# Reshaping a minibinder for a Bacteroidales MarR-type protein

A methionine on one of the target's helices lay against a phenylalanine and two arginines of the starting binder, in a site that mixed nonpolar side chains with glutamates. The target was an HTH marR-type domain-containing protein from Bacteroidales, and the binder was an 81-residue helical miniprotein.

Target sequence: MDNHCIHKVHAIFRAVIEFERALEDTFNMNINELMLLCMLANTESLLAGEIACEMGLTRSNASKVIAALERKGYLKRQTCKHDSRCQRCSITENGRKQMEHINCKSFPTPPDLAAIIAQE

Starting binder: SKEEFQKELLDLLKRLLRLLKFFSEQNDIEGFFRILRLIRLVLRALANSDGSSEEKKEVIKKVRKFLRKVKKKEDKEEEKD

All structures here were modeled, so every effect on binding is a prediction rather than a measurement. Each variant was built on and compared with the working design, the best one up to that point. Mutations always refer to the binder.

## The first helix and the nonpolar patch around target F13

K14M, L17I and L20F altered binder helix 1, where K14 grazed target E120 and neither leucine had a steady contact. Introduced into the starting design, they produced a predicted loss in binding. M14 reached target K8 and E120, I17 met target I12 and I117, and F20 lay against target F19, T109, P110 and L113. The added contacts did not explain the loss.

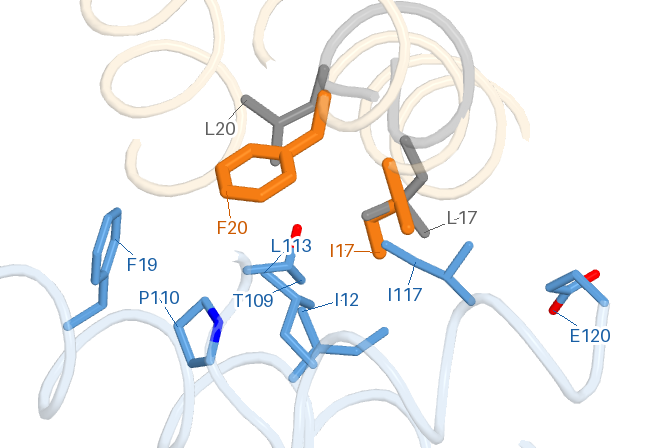
L20F and L17I near target I12, F19, L113 and I117, with old side chains gray, new ones orange and target residues blue. In every panel, a dashed line is a polar contact in that particular model; the text follows the consensus of the predictions, so the two can differ.

L20A and L43A shortened two leucines, the first without a steady partner and the second, in helix 2, resting on target I12, F13 and V16. Predicted affinity was severely compromised. A43 kept only F13, and binder N27 lost its hydrogen bond to the backbone of target C104. Reduced packing may have contributed, though neither alanine was tested alone.

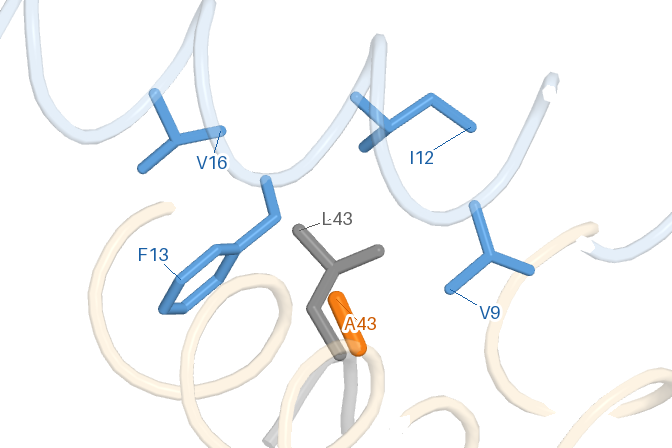
L43A beside target V9, I12, F13 and V16.

N27W, L43I and L46V replaced that hydrogen-bonding loop residue, the same L43, and a leucine on target V9. By prediction, they strongly disfavored complex formation. The variant could not be docked with confidence, leaving no reliable contacts to interpret.

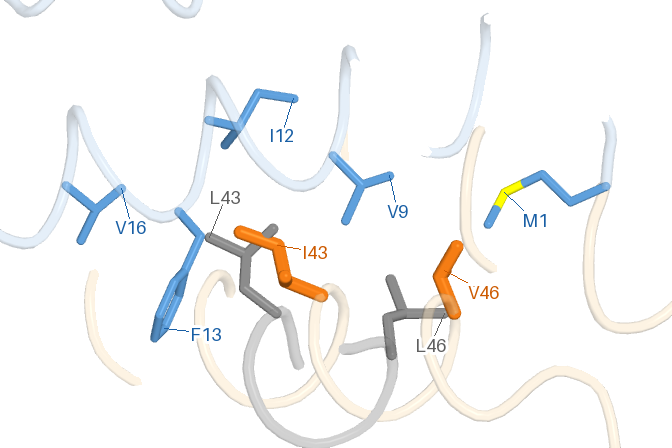
L43I and L46V with target V9, I12, F13 and V16.

## The start of helix 2 and target M35

F32W and R34V changed a ring seated on target F19, C104 and F107, and an arginine that lay on target M35 while holding target E54 by a salt bridge and a backbone hydrogen bond. The variant was modeled as a far worse binder than the working design. W32 traded F107 for target L23, and V34 kept only M35. Valine cannot pair with a glutamate, which probably accounted for part of the cost.

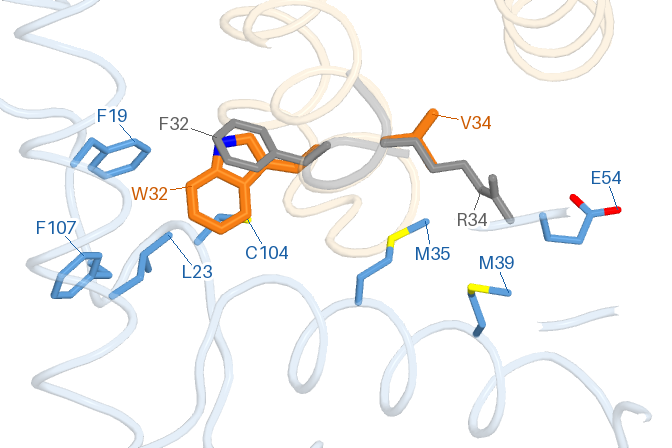
F32W and R34V among target F19, M35, E54, C104 and F107.

N27L, I29F and R34N took away the asparagine bonded to target C104, an isoleucine on target C38 and I102, and the arginine paired with target E54. They appeared to impair predicted binding greatly. The binder shifted, F29 settled on target I102, N103 and F107, and neither L27 nor N34 found a steady partner. Losing two polar anchors may have let the pose slip.

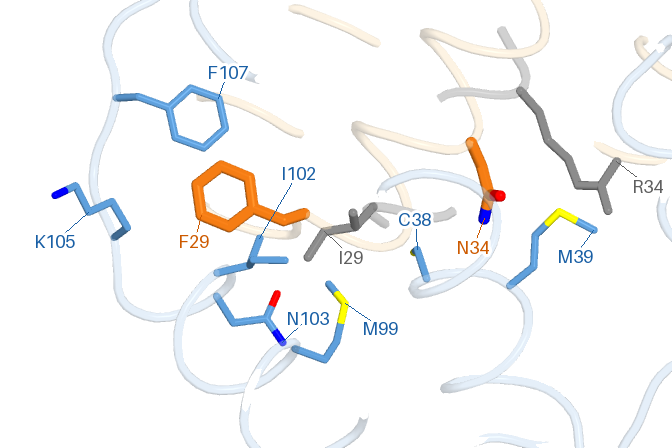
I29F and R34N with target C38, I102, N103 and F107.

L17Y, L36I and L46I replaced one leucine lacking steady contacts, one on target F19 and E20, and one on target V9. Together they produced a large computed loss in binding. Y17 reached target L113, I116 and I117, I36 exchanged E20 for target I31, and I46 stayed on V9. These contacts offered no clear cause.

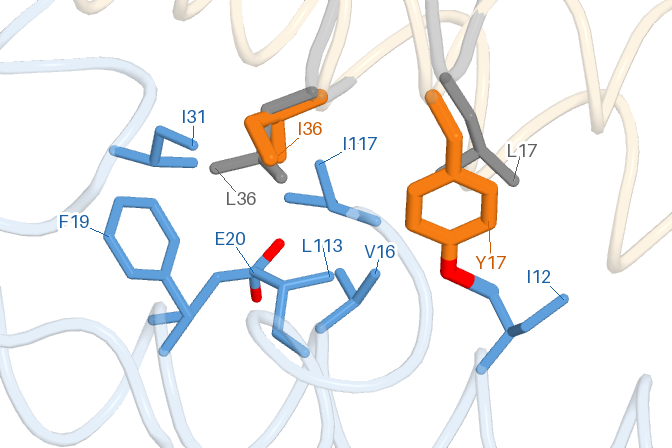
L17Y and L36I near target F19, E20, I31, L113 and I117.

## The middle of helix 2

F33Y and R40L changed a ring lying across target L34, M35, C38 and F107, and an arginine paired with target E20. Expected affinity fell. Y33 gained target I31 but left F107, L40 touched only target V16, and the binder's N27 hydrogen bond disappeared. A hydroxyl in nonpolar surroundings and the missing E20 salt bridge were both plausible costs, despite a new bridge from binder R18 to target E120.

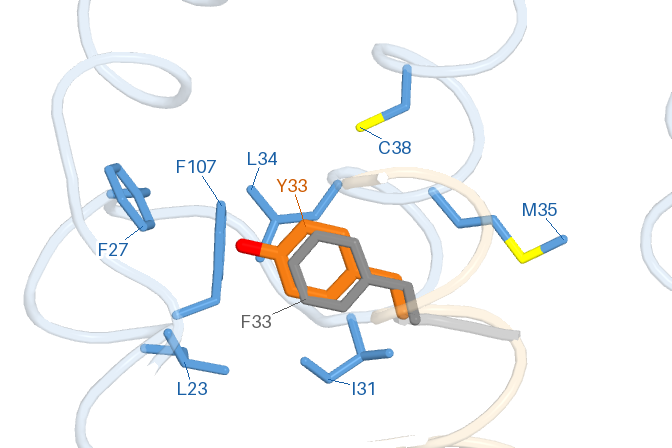
F33Y among target I31, L34, M35, C38 and F107.

R37H, L43P and K69A came next. R37 had touched target M35 and bonded to the backbone of target M55, L43 had covered target I12, F13 and V16, and K69, in helix 3, had no steady partner. Modeling indicated that they strongly disfavored the complex. H37 touched both methionines without the hydrogen bond, P43 kept only F13, and binder R34 lost its backbone bond to target E54. A proline this deep in a helix may also have distorted it.

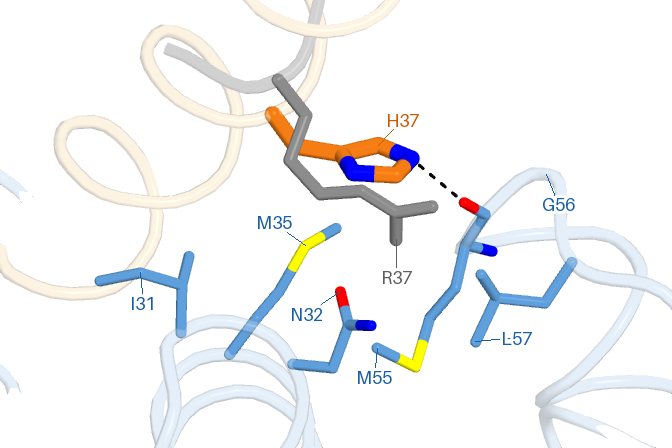
R37H beside target M35 and M55.

L20A, S24K and R34K altered a leucine with no steady contact, a serine grazing target C104, and the arginine on target M35 and E54. The variant was predicted to bind worse than the working design. K24 bonded to the backbone of target C104 and F107, but K34 held only M35 and A20 still had no partner. The new bonds perhaps failed to offset the loss of E54.

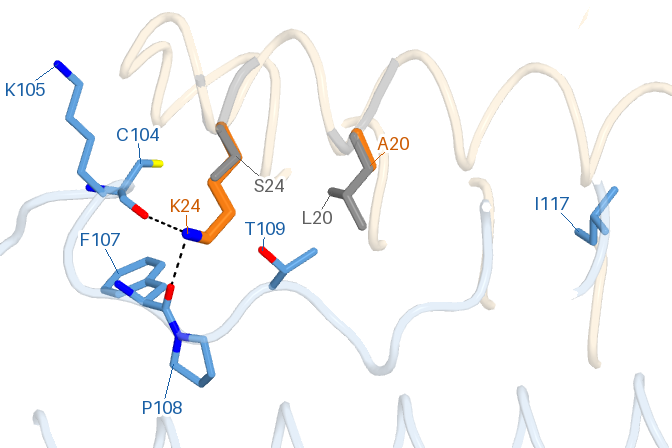
S24K and L20A near target C104, F107, P108 and T109.

K21W, F32Y and I39W put aromatics in place of an unengaged lysine, the ring on target F19, C104 and F107, and an isoleucine brushing target V16. They appeared to weaken modeled binding sharply. W21 found no partner, W39 met target V16 and L113, and Y32 kept only F107. As with tryptophan earlier, a larger and more polar ring seemed to fit position 32 less well.

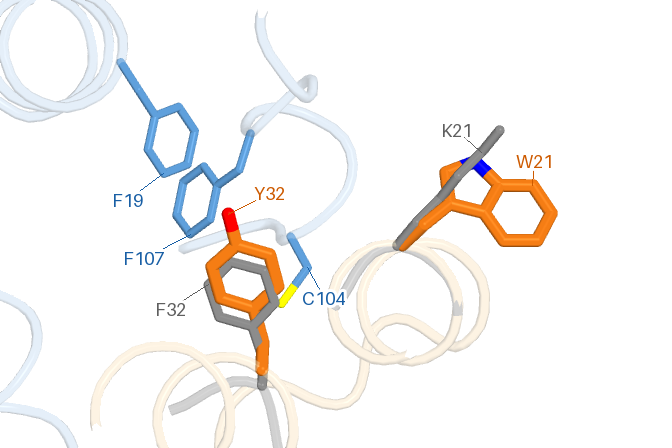
F32Y and K21W with target F19, C104 and F107, the old binder overlaid on the new pose.

I29V, R34Y and L36V changed the residues on target C38 and I102, on M35 and E54, and on F19 and E20, respectively. In the working design they produced a steep predicted loss. V29 touched C38 and target F107, Y34 kept only M35, V36 left F19, and the binder's N27 hydrogen bond was lost. Again, an uncharged residue 34 probably gave up a useful attraction to E54.

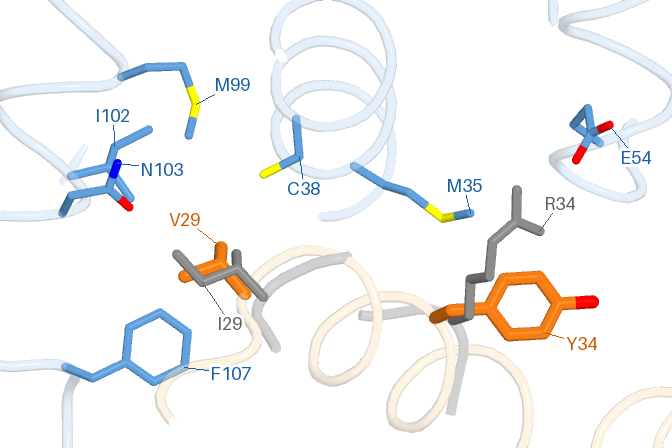
I29V and R34Y near target M35, C38, E54 and F107.

L36I and R37D replaced the leucine on target F19 and E20 and the arginine on target M35 and M55. Computed affinity was badly compromised. I36 lay on F19 and target I31, while D37 had no steady contact. Aspartate was probably too short to reach, and its charge ill suited to a site bearing glutamates.

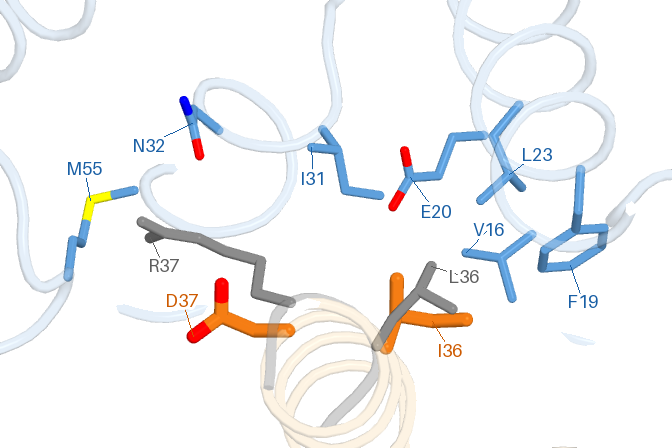
L36I and R37D with target F19, E20, I31 and M55.

## Both ends of helix 2

R18K, F33L and L43A changed an arginine skimming target E120, the ring on target L34, M35, C38 and F107, and the leucine on target I12, F13 and V16. The combination was predicted to favor complex formation, and it became the working design. K18 rested on E120, L33 on L34 and M35, and A43 on F13. Binder R40 and R44 now also touched F13, with R40 reaching V16, so the smaller side chains may have let the helix settle differently. L43A had earlier accompanied a large loss, which suggested that its partner mutations mattered.

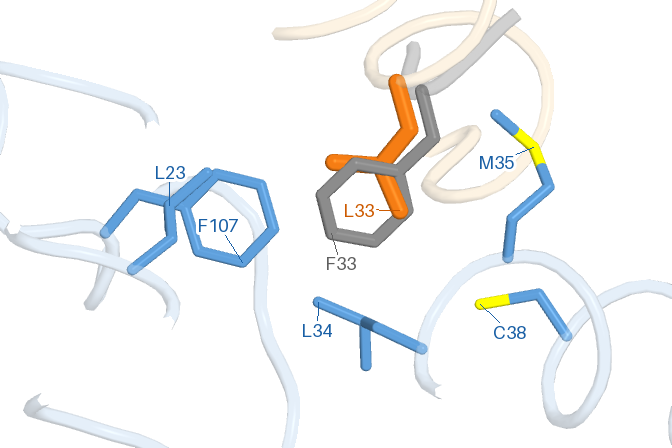
F33L beside target L34, M35, C38 and F107.

I29P and A47I followed. In the new working design, I29 touched target C38, I102, C104 and F107, while A47 only brushed target V9 and H10. The variant was modeled as a better binder, and both mutations were carried forward. I47 lay firmly on V9, H10 and target F13, whereas P29 made only light contacts and binder R34 lost its backbone bond to target E54. Isoleucine plausibly filled spare room, and proline is usually well tolerated at the start of a helix.

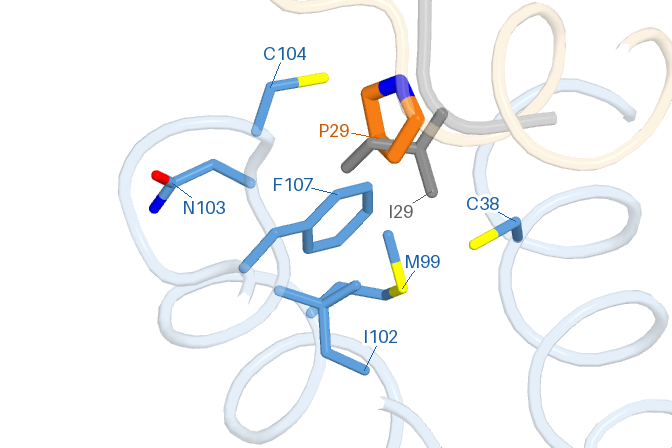
I29P near target C38, I102, C104 and F107.

## The surface around target F19 and M39

E30V and L36F replaced a glutamate that touched target M39 and hydrogen-bonded to target N42, and a leucine on target V16 and F19. They appeared to impair predicted binding. V30 lay on target C38 and M39 but could not bond to N42. F36 added target E20 and I31, while binder R40 left target F13. The lost hydrogen bond or crowding by the ring may have been responsible.

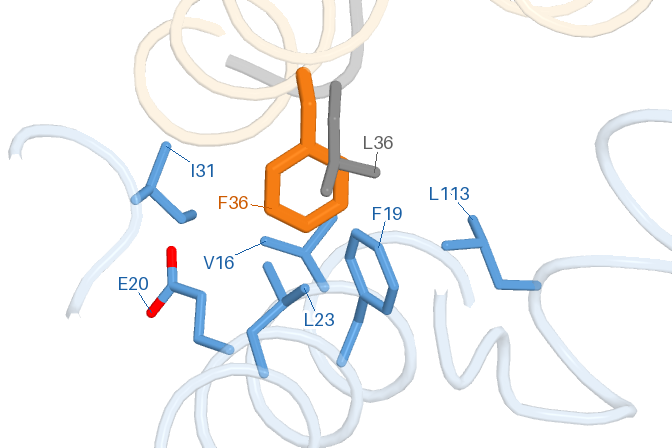
L36F among target V16, F19, E20 and I31.

E30Y, L33Y and R37H altered the same glutamate, the leucine on target L34 and M35, and an arginine by then bonded to target N32. Introduced together, they produced a large expected loss in binding. Y30 spread over target M35, C38 and M39 without the N42 bond, Y33 moved to target L23, I31 and L34, and H37 made only glancing contacts. Binder N27 lost its hydrogen bond too, suggesting that extra ring contact was a poor trade for these polar links.

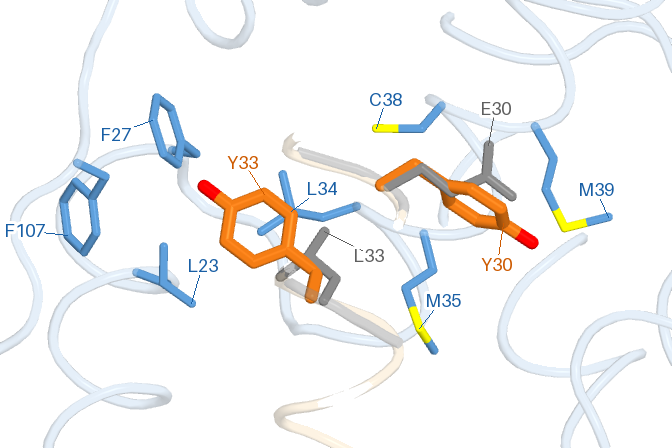
L33Y and E30Y near target L23, L34, M35, C38 and M39.

## The basic side chains of helices 2 and 3

R34K, L36I and K69R changed the arginine on target M35 and E54, the leucine on target V16 and F19, and a lysine without a steady partner. Predicted affinity improved, and all three entered the working design. K34 kept the E54 salt bridge and added target M39, I36 added target I31, and R69 grazed target C53 and E54. Binder K21 also bonded to the backbone of target E120. R34K and L36I had each appeared in losing variants, so their value probably depended on the surrounding residues.

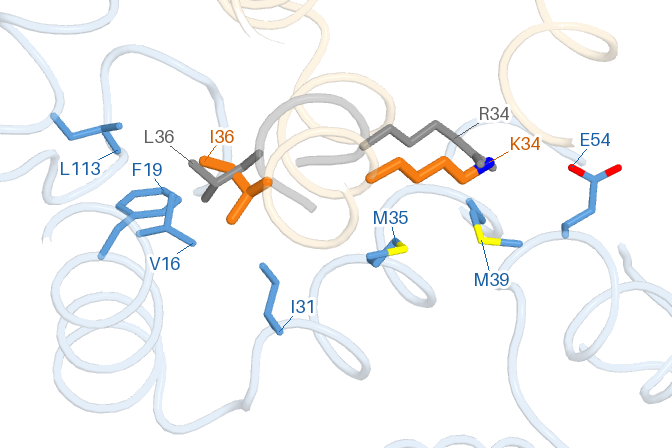
L36I and R34K with target V16, F19, I31, M35, M39 and E54.

L41I and R44K swapped a leucine with no steady contact and an arginine resting on target F13. They likely left modeled complex formation about unchanged, and the working design stood. I41 remained unengaged and K44 still lay on F13, presumably because either side chain offers the ring a long hydrocarbon stem.

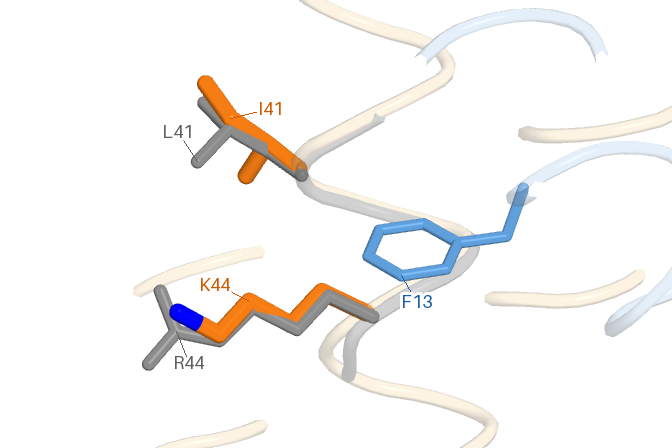
R44K and L41I with target F13.

R37K, R40K and R44K replaced arginines on target I31 and M35, on target F13, V16, I17 and E20, and on F13 alone. The variant was predicted to bind about as well as the working design and was not adopted. The lysines kept those contacts, including the E20 salt bridge. K37 added hydrogen bonds to target N32 and the M55 backbone, perhaps balancing the loss of binder K34's bridge to target E54 and binder K62's bond to target G56.

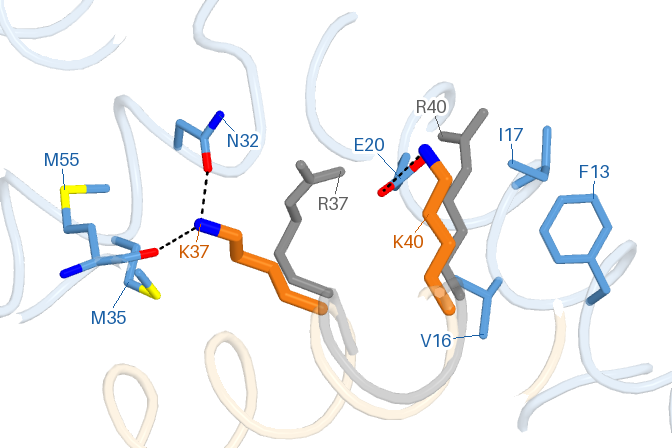
R37K and R40K near target F13, E20, N32, M35 and M55.

## What the target wants from a binder

The best design carried R18K, I29P, F33L, R34K, L36I, L43A, A47I and K69R. It was predicted to bind far better than the start, with a confidently modeled interface.

Final binder: SKEEFQKELLDLLKRLLKLLKFFSEQNDPEGFLKIIRLIRLVARALINSDGSSEEKKEVIKKVRKFLRRVKKKEDKEEEKD

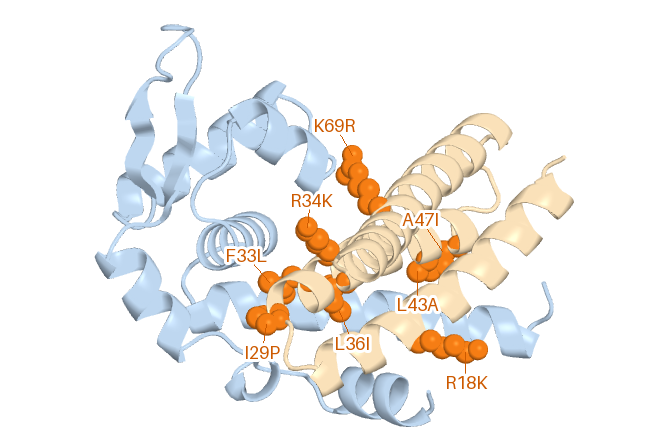
The final complex, with the target pale blue, the binder pale orange and side chains that differ from the start as orange spheres.

Mutations always came in groups, so no single position's contribution was established. Overall, the predictions favored an interface carried by binder helix 2, with proline at 29, phenylalanine at 32 against target F19 and F107, and medium aliphatic residues at 33 and 36 around target F19, I31, L34 and M35. Farther along, they favored alanine at 43 alongside L33, and isoleucine at 47 on target V9, H10 and F13.

Around that nonpolar core, they favored binder N27 for the backbone of target C104, binder E30 for target N42, and long, positive side chains at 34, 37 and 40. Positions 34 and 40 paired with target E54 and E20, while 37 lay across target I31 and M35. Lysine could stand in for arginine at 37, 40 and 44.

The predictions went against variants with larger rings at 32, tyrosine at 33, proline at 43, uncharged residues at 34 or 40, histidine or aspartate at 37, or replacements for N27 or E30. Bulkier residues on helix 1 often added contacts, but never in a variant with better predicted binding.